# Redesigning an antibody against acyl carrier protein

Target, acyl carrier protein from Cedecea neteri: MYAKLYTAIANTIADAKDLSLEDVTEETTLSELELDSLDYVEITVLVKREFGITINFAKSVKSTDITLKEFCSSILSV

Starting antibody Fv: VH: EVQLVESGGGLVQPGGSLRLSCAASGFTFDKDYMHWVRQAPGKGLEWVASILVRYSYPSYADSVKGRFTISADTSKNTAYLQMNSLRAEDTAVYYCARETKLRTGKGLARRAIVYWGQGTLVTVSS VL: DIQMTQSPSSLSASVGDRVTITCRASQSIGNGVAWYQQKPGKAPKLLIYSASNLYSGVPSRFSGSRSGTDFTLTISSLQPEDFATYYCQQSGLLTTFGQGTKVEIK

Structure prediction before any mutation:
Amino acid sequence: MYAKLYTAIANTIADAKDLSLEDVTEETTLSELELDSLDYVEITVLVKREFGITINFAKSVKSTDITLKEFCSSILSV
Amino acid sequence: EVQLVESGGGLVQPGGSLRLSCAASGFTFDKDYMHWVRQAPGKGLEWVASILVRYSYPSYADSVKGRFTISADTSKNTAYLQMNSLRAEDTAVYYCARETKLRTGKGLARRAIVYWGQGTLVTVSS
Amino acid sequence: DIQMTQSPSSLSASVGDRVTITCRASQSIGNGVAWYQQKPGKAPKLLIYSASNLYSGVPSRFSGSRSGTDFTLTISSLQPEDFATYYCQQSGLLTTFGQGTKVEIK
Repeated sequence: MYAKLYTAIANTIADAKDLSLEDVTEETTLSELELDSLDYVEITVLVKREFGITINFAKSVKSTDITLKEFCSSILSV
Repeated sequence: EVQLVESGGGLVQPGGSLRLSCAASGFTFDKDYMHWVRQAPGKGLEWVASILVRYSYPSYADSVKGRFTISADTSKNTAYLQMNSLRAEDTAVYYCARETKLRTGKGLARRAIVYWGQGTLVTVSS
Repeated sequence: DIQMTQSPSSLSASVGDRVTITCRASQSIGNGVAWYQQKPGKAPKLLIYSASNLYSGVPSRFSGSRSGTDFTLTISSLQPEDFATYYCQQSGLLTTFGQGTKVEIK
């Protein structure tokens, strides 16, 4: 589940920000990507539709200094 | 060249319905954010609705929720605004608009509304 | 909803003047502001996106800046073609425009 979720989110971010997938890694922080509110909506819709998960951003993103690995892990945790 | 052409405006009585169309050319709908923005005569711009086309995910201004429905048909490359229960305060020129990706000084992409149609007039009057 | 309070509502200026227009967001929105120019009977045109980035083809006399929740559009030396109405816009899924600033010839 993690690997599929991470890959889906990383591909969405790379496309949205015009980055190559090489430039989006598990160690990349949310702040480095400069995600805006529309980027978060795209991620929310993607995760809901493909994985059936509703992201709780208050729990999952307490700081934009977290990595994509931490973000994806948080989405999967209760 | 990206072009957006609105149609379907006209005169309608309060409580009536109207469907606006926004025909797009110069690109094919996929991951686009499309918007409807209106401007009452002599007034400022008011955002009405948006759709993330790929997921058919809509958002609405509070003033139109429950009355208006935004949609898109990718096979026709056209966005729509279905307007029901129209009121006099809905009288405006309605623009459709498209977000596109633009590079910042850091080389990352950000979205902004770049392309606008010329507008279609909706008049709601007894 | 995020409110965008734009000031002034109108101003009169002469060619060559420095013009400053301000928008204040009711909440923190990062750099999520765009600025538009609109002339009568025409659709708006993008000037500035992401608070400070000049859109391609827009003259360099236009600039944007942010201080906290205050956003500023500046025209360093007003030209005859700059007499228009200017709008700020909070970018995002739930978007909001300021009420507009009409720049008139003095």

The site is a largely helical, acidic surface spanning D15 to L19 and E32 to E50, with a hydrophobic patch at L38, V41 and V45. Antibody residues carry H: or L: for the heavy or light chain, numbered sequentially along each; target residues have no prefix.

All structures and binding outcomes here are computed predictions, not measurements. Each design is built on and compared with the reference, the best design so far, initially the starting antibody.

## H:K101S

Q: In CDR-H3, H:K101 forms a salt bridge with D18 and hydrogen-bonds to the D15 backbone. True or false: serine here is predicted to favor binding.

A: False; it is predicted to disfavor binding. The serine cannot be placed reliably, but losing a positive charge beside these aspartates is a plausible cause.

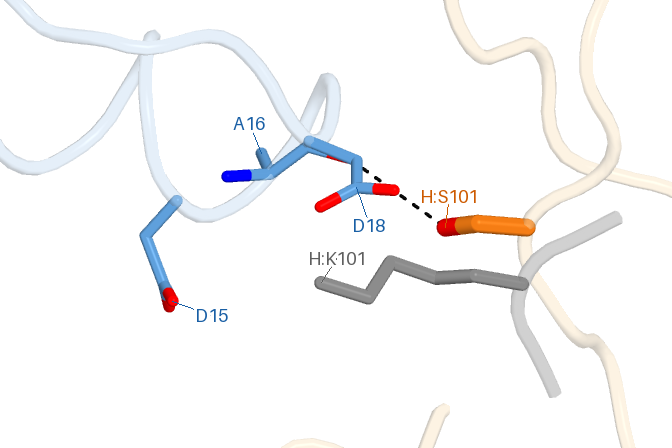
H:K101S near D15, A16 and D18, with the old side chain gray, the new one orange and target residues blue. Here and below, any dashes link polar atoms that lie close in one sampled model; some don't hold up in repeat predictions, and the text doesn't count them.

## H:G107W/H:A109W

Q: In the same loop, H:G107 grazes K17, while H:A109 rests against K17 and D18 and pairs its backbone with that of K17. Do tryptophans at both gain or lose predicted affinity?

A: They lose a great deal. Neither has a dependable modelled position. The large rings may crowd a close backbone approach, though either could be responsible.

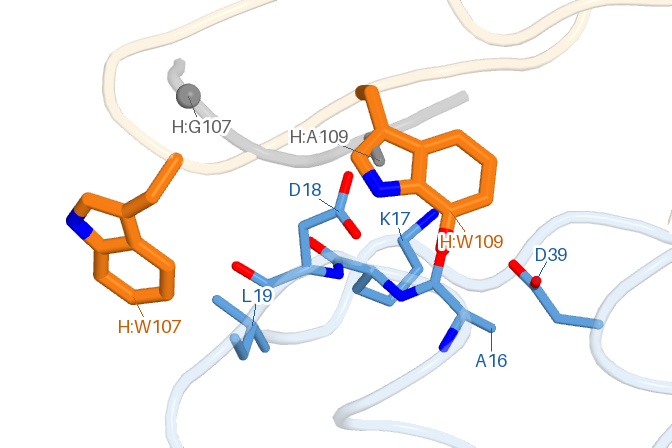
H:G107W/H:A109W with A16, K17, D18, L19 and D39.

## H:K106S

Q: H:K106, also in CDR-H3, makes no lasting target contact. Is serine a predicted improvement?

A: No, it is on par. Serine only brushes E34, so there is apparently little to lose or gain.

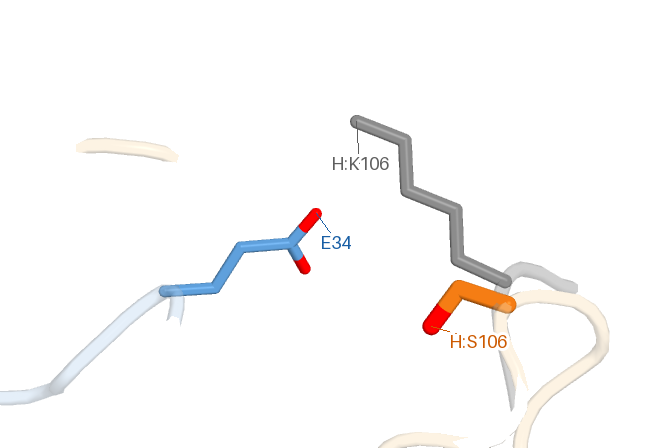
H:K106S beside E34.

## H:Y55L/H:Y57A

Q: In CDR-H2, H:Y55 lies against V45 and R49, with a backbone hydrogen bond to R49, and H:Y57 covers V41 and V45. True or false: leucine and alanine, respectively, should favor binding.

A: False; predicted binding is essentially unaffected. Leucine keeps V45, alanine hardly reaches the valines, and H:K31 and H:K101 lose bonds to D15. New hydrogen bonds from L:S28 to T64 and D65 may compensate.

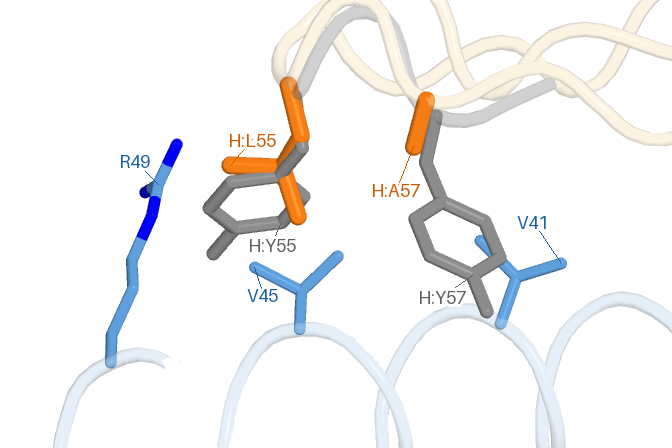
H:Y55L/H:Y57A with V41, V45 and R49, the old binder overlaid on the new pose.

## H:Y33W/L:G32E

Q: H:Y33 in CDR-H1 leans on L38, and L:G32 in CDR-L1 has no stable contact. With tryptophan and glutamate, respectively, is affinity expected to rise or fall?

A: It is expected to rise, and this design becomes the reference. Tryptophan spans L38 and V41, while glutamate lies against D36 and S37 and hydrogen-bonds to the S37 side chain and backbone. H:Y55 gains contacts with L46 and E50, though H:K101 and H:A109 lose theirs with D18. Wider hydrophobic coverage and new hydrogen bonds could both contribute.

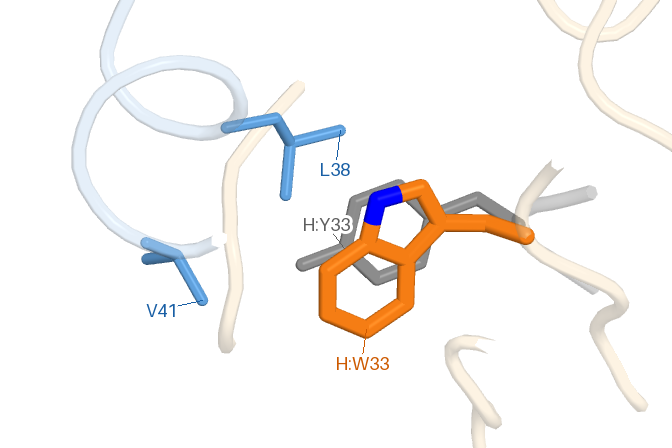
H:Y33W with L38 and V41.

## H:R103T

Q: H:R103 in CDR-H3 lies against D18, forming a salt bridge and a hydrogen bond to its backbone. Does threonine improve the prediction?

A: No, the designs are level. Threonine scarcely reaches D18, while H:A109 regains contact with it. The salt bridge seems dispensable, perhaps because water competes for these charges.

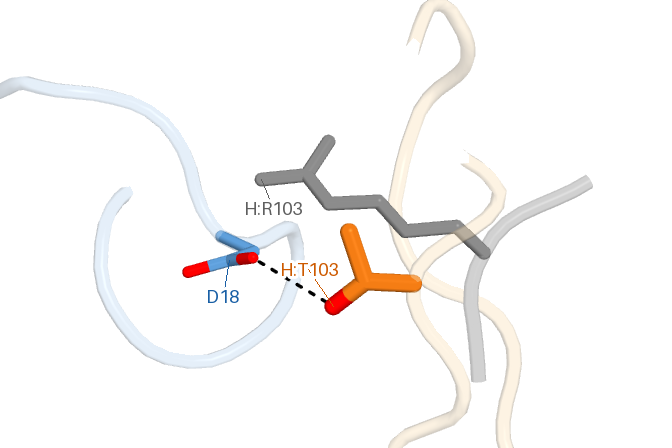
H:R103T beside D18.

## H:L52K/H:A109V

Q: H:L52 in CDR-H2 rests on E42, and H:A109 pairs with the K17 backbone. True or false: lysine and valine, respectively, are predicted to favor binding.

A: False; they are predicted to disfavor it strongly. Lysine gains a salt bridge with E42. Valine touches K17 and D18 but loses the backbone pairing, while H:L108 leaves L19 and H:Y55 loses its E50 bond. A disturbed CDR-H3 may outweigh the new bridge, or lysine may be costly to bury.

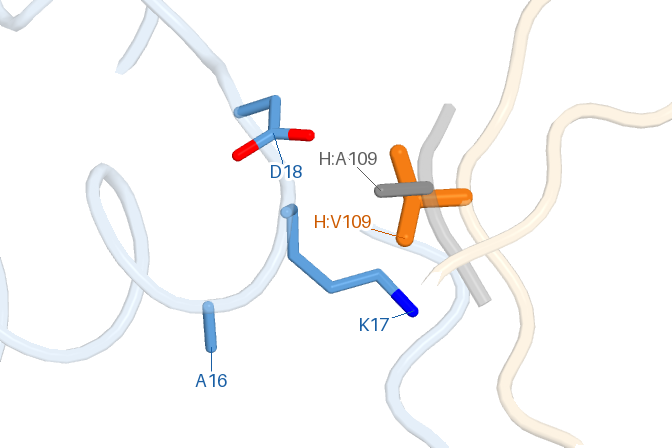
H:A109V with A16, K17 and D18.

## H:G105S

Q: H:G105 in CDR-H3 has no persistent contact with the target. Does serine gain or lose computed affinity?

A: Neither; it is conserved. Serine also stays clear of the target, and the loop seems to accommodate it.

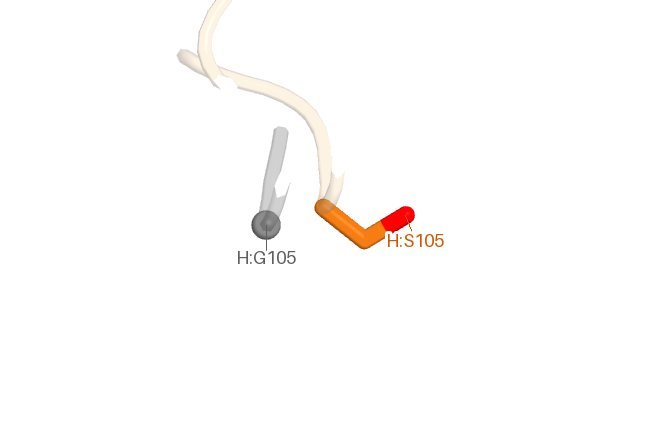
H:G105S, with no target residue close enough to draw.

## H:Y55V/H:R111F

Q: H:Y55 now touches V45, L46, R49 and E50. H:R111 in CDR-H3 lies on L38 and forms salt bridges with D39 and E42. Are valine and phenylalanine, respectively, a predicted improvement?

A: No, they are a large step backward, and neither can be positioned with confidence. Since H:Y55 was replaced earlier without net cost, suspicion falls on the lost arginine charge, but this pair cannot prove it.

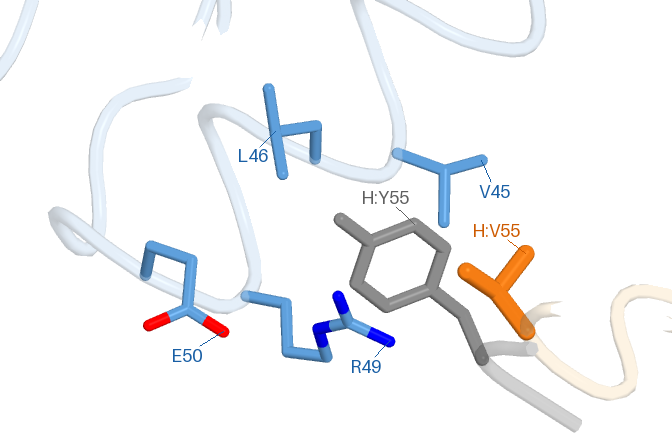
H:Y55V with V45, L46, R49 and E50.

## H:W33I

Q: H:W33 covers L38 and V41. True or false: isoleucine would favor modelled binding.

A: False; it would disfavor modelled binding. Isoleucine reaches only L38. L:L93 also loses V41 and H:Y55 its E50 bond, although contacts with D18 return. This single change suggests that the patch wants a broad ring as well as hydrophobicity.

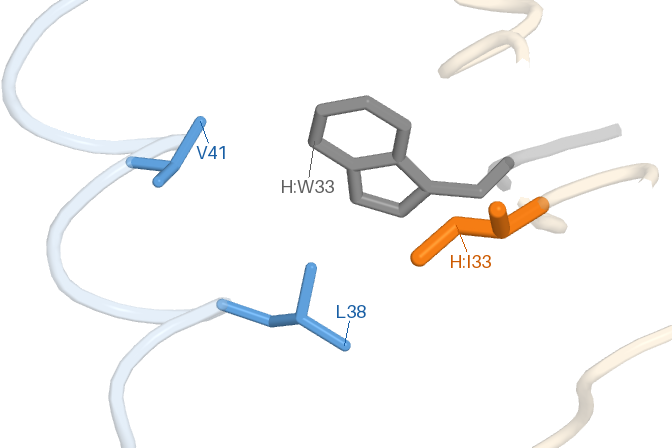
H:W33I with L38 and V41.

## H:S56D/L:S91N

Q: H:S56 in CDR-H2 skims R49, and L:S91 in CDR-L3 skims S37. Do aspartate and asparagine, respectively, raise or lower predicted affinity?

A: Neither; it holds steady. Aspartate forms no salt bridge with R49, and asparagine only grazes L38. Both probably remain too peripheral to matter.

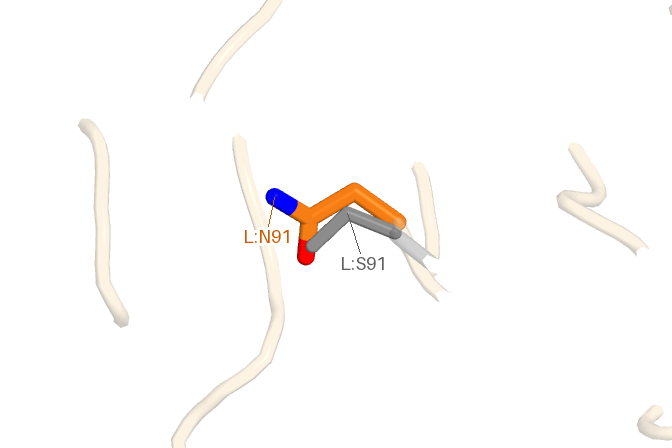
L:S91N, with no target residue near enough to show.

## L:G92P

Q: L:G92 in CDR-L3 lightly touches S37 and L38. Is proline expected to improve binding?

A: No, the prediction is worse, even though proline settles against D36 and L38. The contacts do not explain the loss; the loop may need glycine's flexibility or small size.

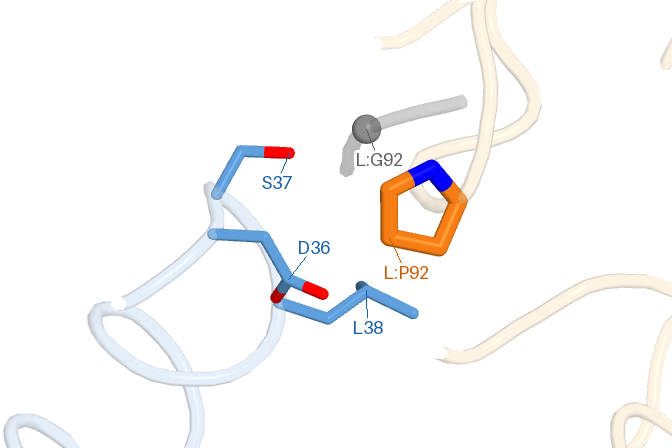
L:G92P with D36, S37 and L38, the old binder overlaid on the new pose.

## H:E99L

Q: H:E99, at the base of CDR-H3, just brushes L38. True or false: leucine is predicted to favor binding.

A: True, and this design becomes the reference, retaining H:Y33W/L:G32E. Leucine likewise only brushes L38, so direct contact does not explain the gain. Removing a negative charge near an acidic target may help, as may better packing within the antibody.

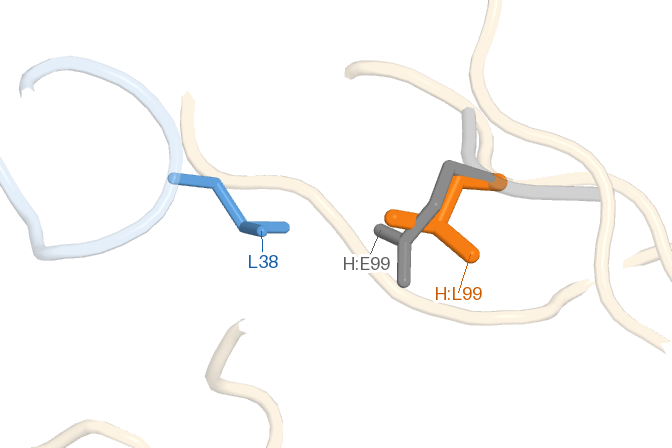
H:E99L beside L38.

## H:Y55D/L:L93W

Q: H:Y55 lies along V45, L46, R49 and E50, and L:L93 in CDR-L3 touches L38 and V41. Do aspartate and tryptophan, respectively, gain or lose predicted affinity?

A: They lose affinity. Aspartate keeps V45 and forms a salt bridge with R49 but gives up L46 and E50. Tryptophan moves to S37, and H:K101 loses a salt bridge with D15. Uncovering hydrophobic surface may cost more than the new bridge returns.

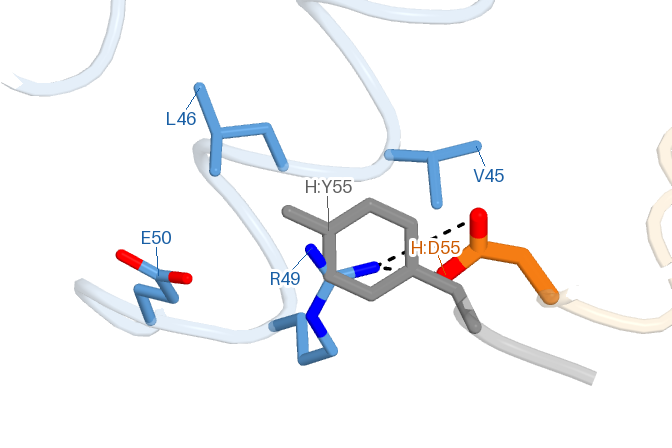
H:Y55D with V45, L46, R49 and E50.

## H:L52I/H:K101S

Q: H:L52 rests on E42, while H:K101 now bonds to the D15 side chain and backbone and touches A16. Are isoleucine and serine, respectively, a predicted improvement?

A: No, they are on par. Isoleucine grazes V41 and V45, and serine hydrogen-bonds to the A16 backbone. H:K101S alone hurt the starting antibody, so its cost seems to depend on context: the new bond, the isoleucine or the changes carried forward may offset it.

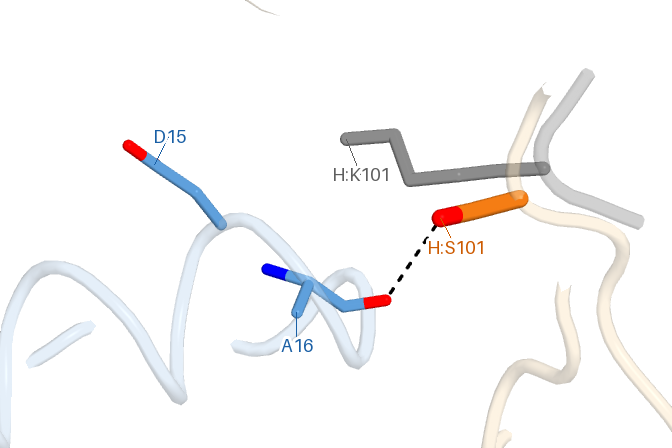
H:K101S with D15 and A16.

## H:A109F/L:G92M

Q: H:A109 pairs with the K17 backbone, and L:G92 sits lightly by S37 and L38. True or false: phenylalanine and methionine, respectively, should favor binding.

A: False; predicted binding weakens. Phenylalanine touches K17 and D18 but, like valine, loses the backbone pairing. Methionine meets S37, and H:W33 loses its contacts with E42. Both positions may need small residues, though their effects cannot be separated here.

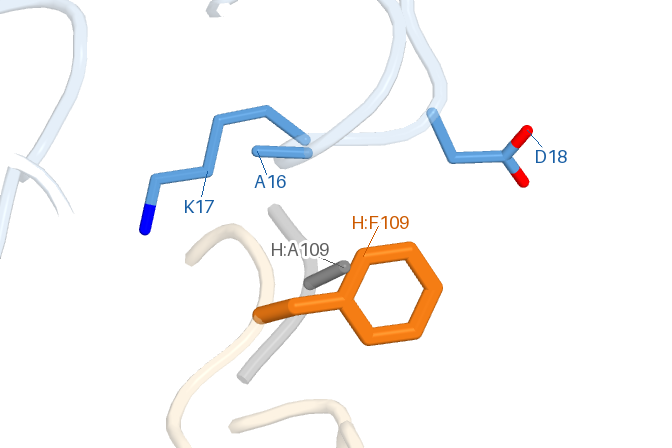
H:A109F with A16, K17 and D18.

## H:K106S

Q: In the current reference, H:K106 forms a salt bridge with E34. Does serine gain or lose computed affinity in this setting?

A: Neither; it is conserved. Serine hydrogen-bonds to E34 instead, and H:R110 already pairs with that glutamate, which may make the lysine redundant.

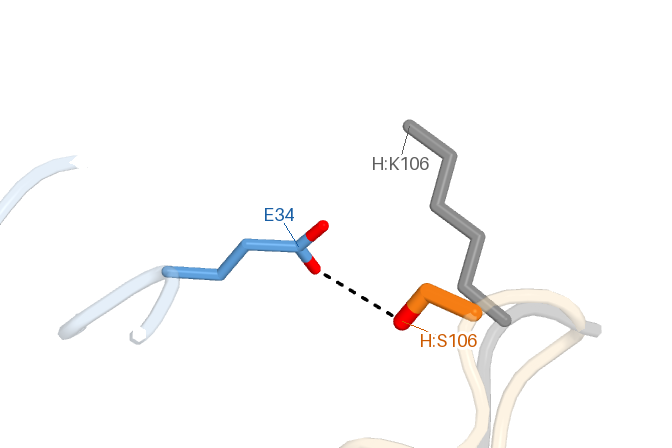
H:K106S beside E34.

## H:R103K

Q: H:R103 now hydrogen-bonds to the D18 backbone. Is lysine a predicted improvement?

A: No, it is about equal. Lysine keeps that bond and lies against D18. Threonine was tolerated too, so this position seems permissive.

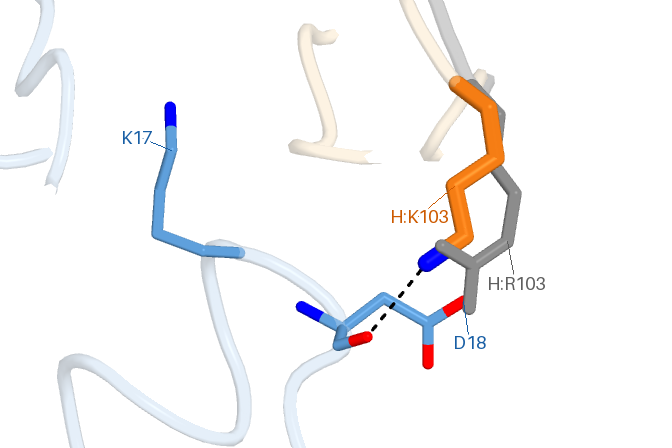
H:R103K with K17 and D18.

## The resulting antibody

The best design overall carries H:Y33W/H:E99L/L:G32E. It is predicted to bind far better than the starting antibody, with moderate confidence in the modelled interface.

Its sequence: VH: EVQLVESGGGLVQPGGSLRLSCAASGFTFDKDWMHWVRQAPGKGLEWVASILVRYSYPSYADSVKGRFTISADTSKNTAYLQMNSLRAEDTAVYYCARLTKLRTGKGLARRAIVYWGQGTLVTVSS VL: DIQMTQSPSSLSASVGDRVTITCRASQSIGNEVAWYQQKPGKAPKLLIYSASNLYSGVPSRFSGSRSGTDFTLTISSLQPEDFATYYCQQSGLLTTFGQGTKVEIK

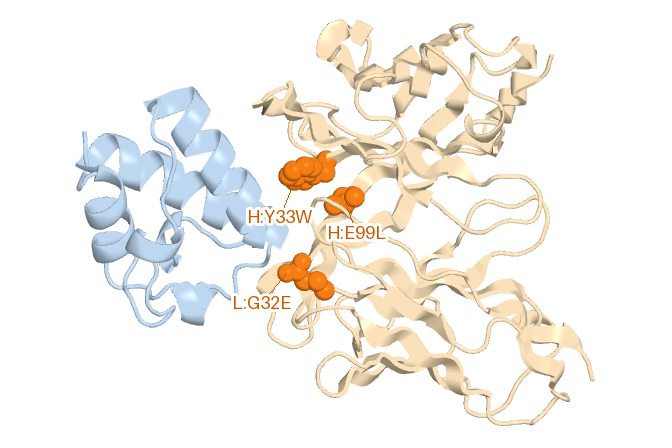
The whole complex, with the target pale blue, the binder pale orange and side chains that differ from the start as orange spheres.

## What this target wants

The predictions favor a broad aromatic at H:33 over L38 and V41, flanked by hydrophobic L:L93. H:Y55 and H:Y57 extend the cover along the helix, although one smaller pair was tolerated. L:E32 supplies hydrogen bonds to S37, but its contribution was never isolated.

In CDR-H3, they favor leucine over glutamate at H:99 and support keeping H:R111 against D36, D39 and E42. Small H:A109 allows backbone pairing with K17. Lysine is the safer choice at H:101, while H:103, H:105 and H:106 accept the polar replacements tried.

The predictions argue against isoleucine at H:33 and proline at L:92. Because the evidence comes from paired changes, they argue more tentatively against bulk at H:107, H:109 or L:92, losing the charge at H:111, and trading hydrophobic contact at H:52 or H:55 for a salt bridge.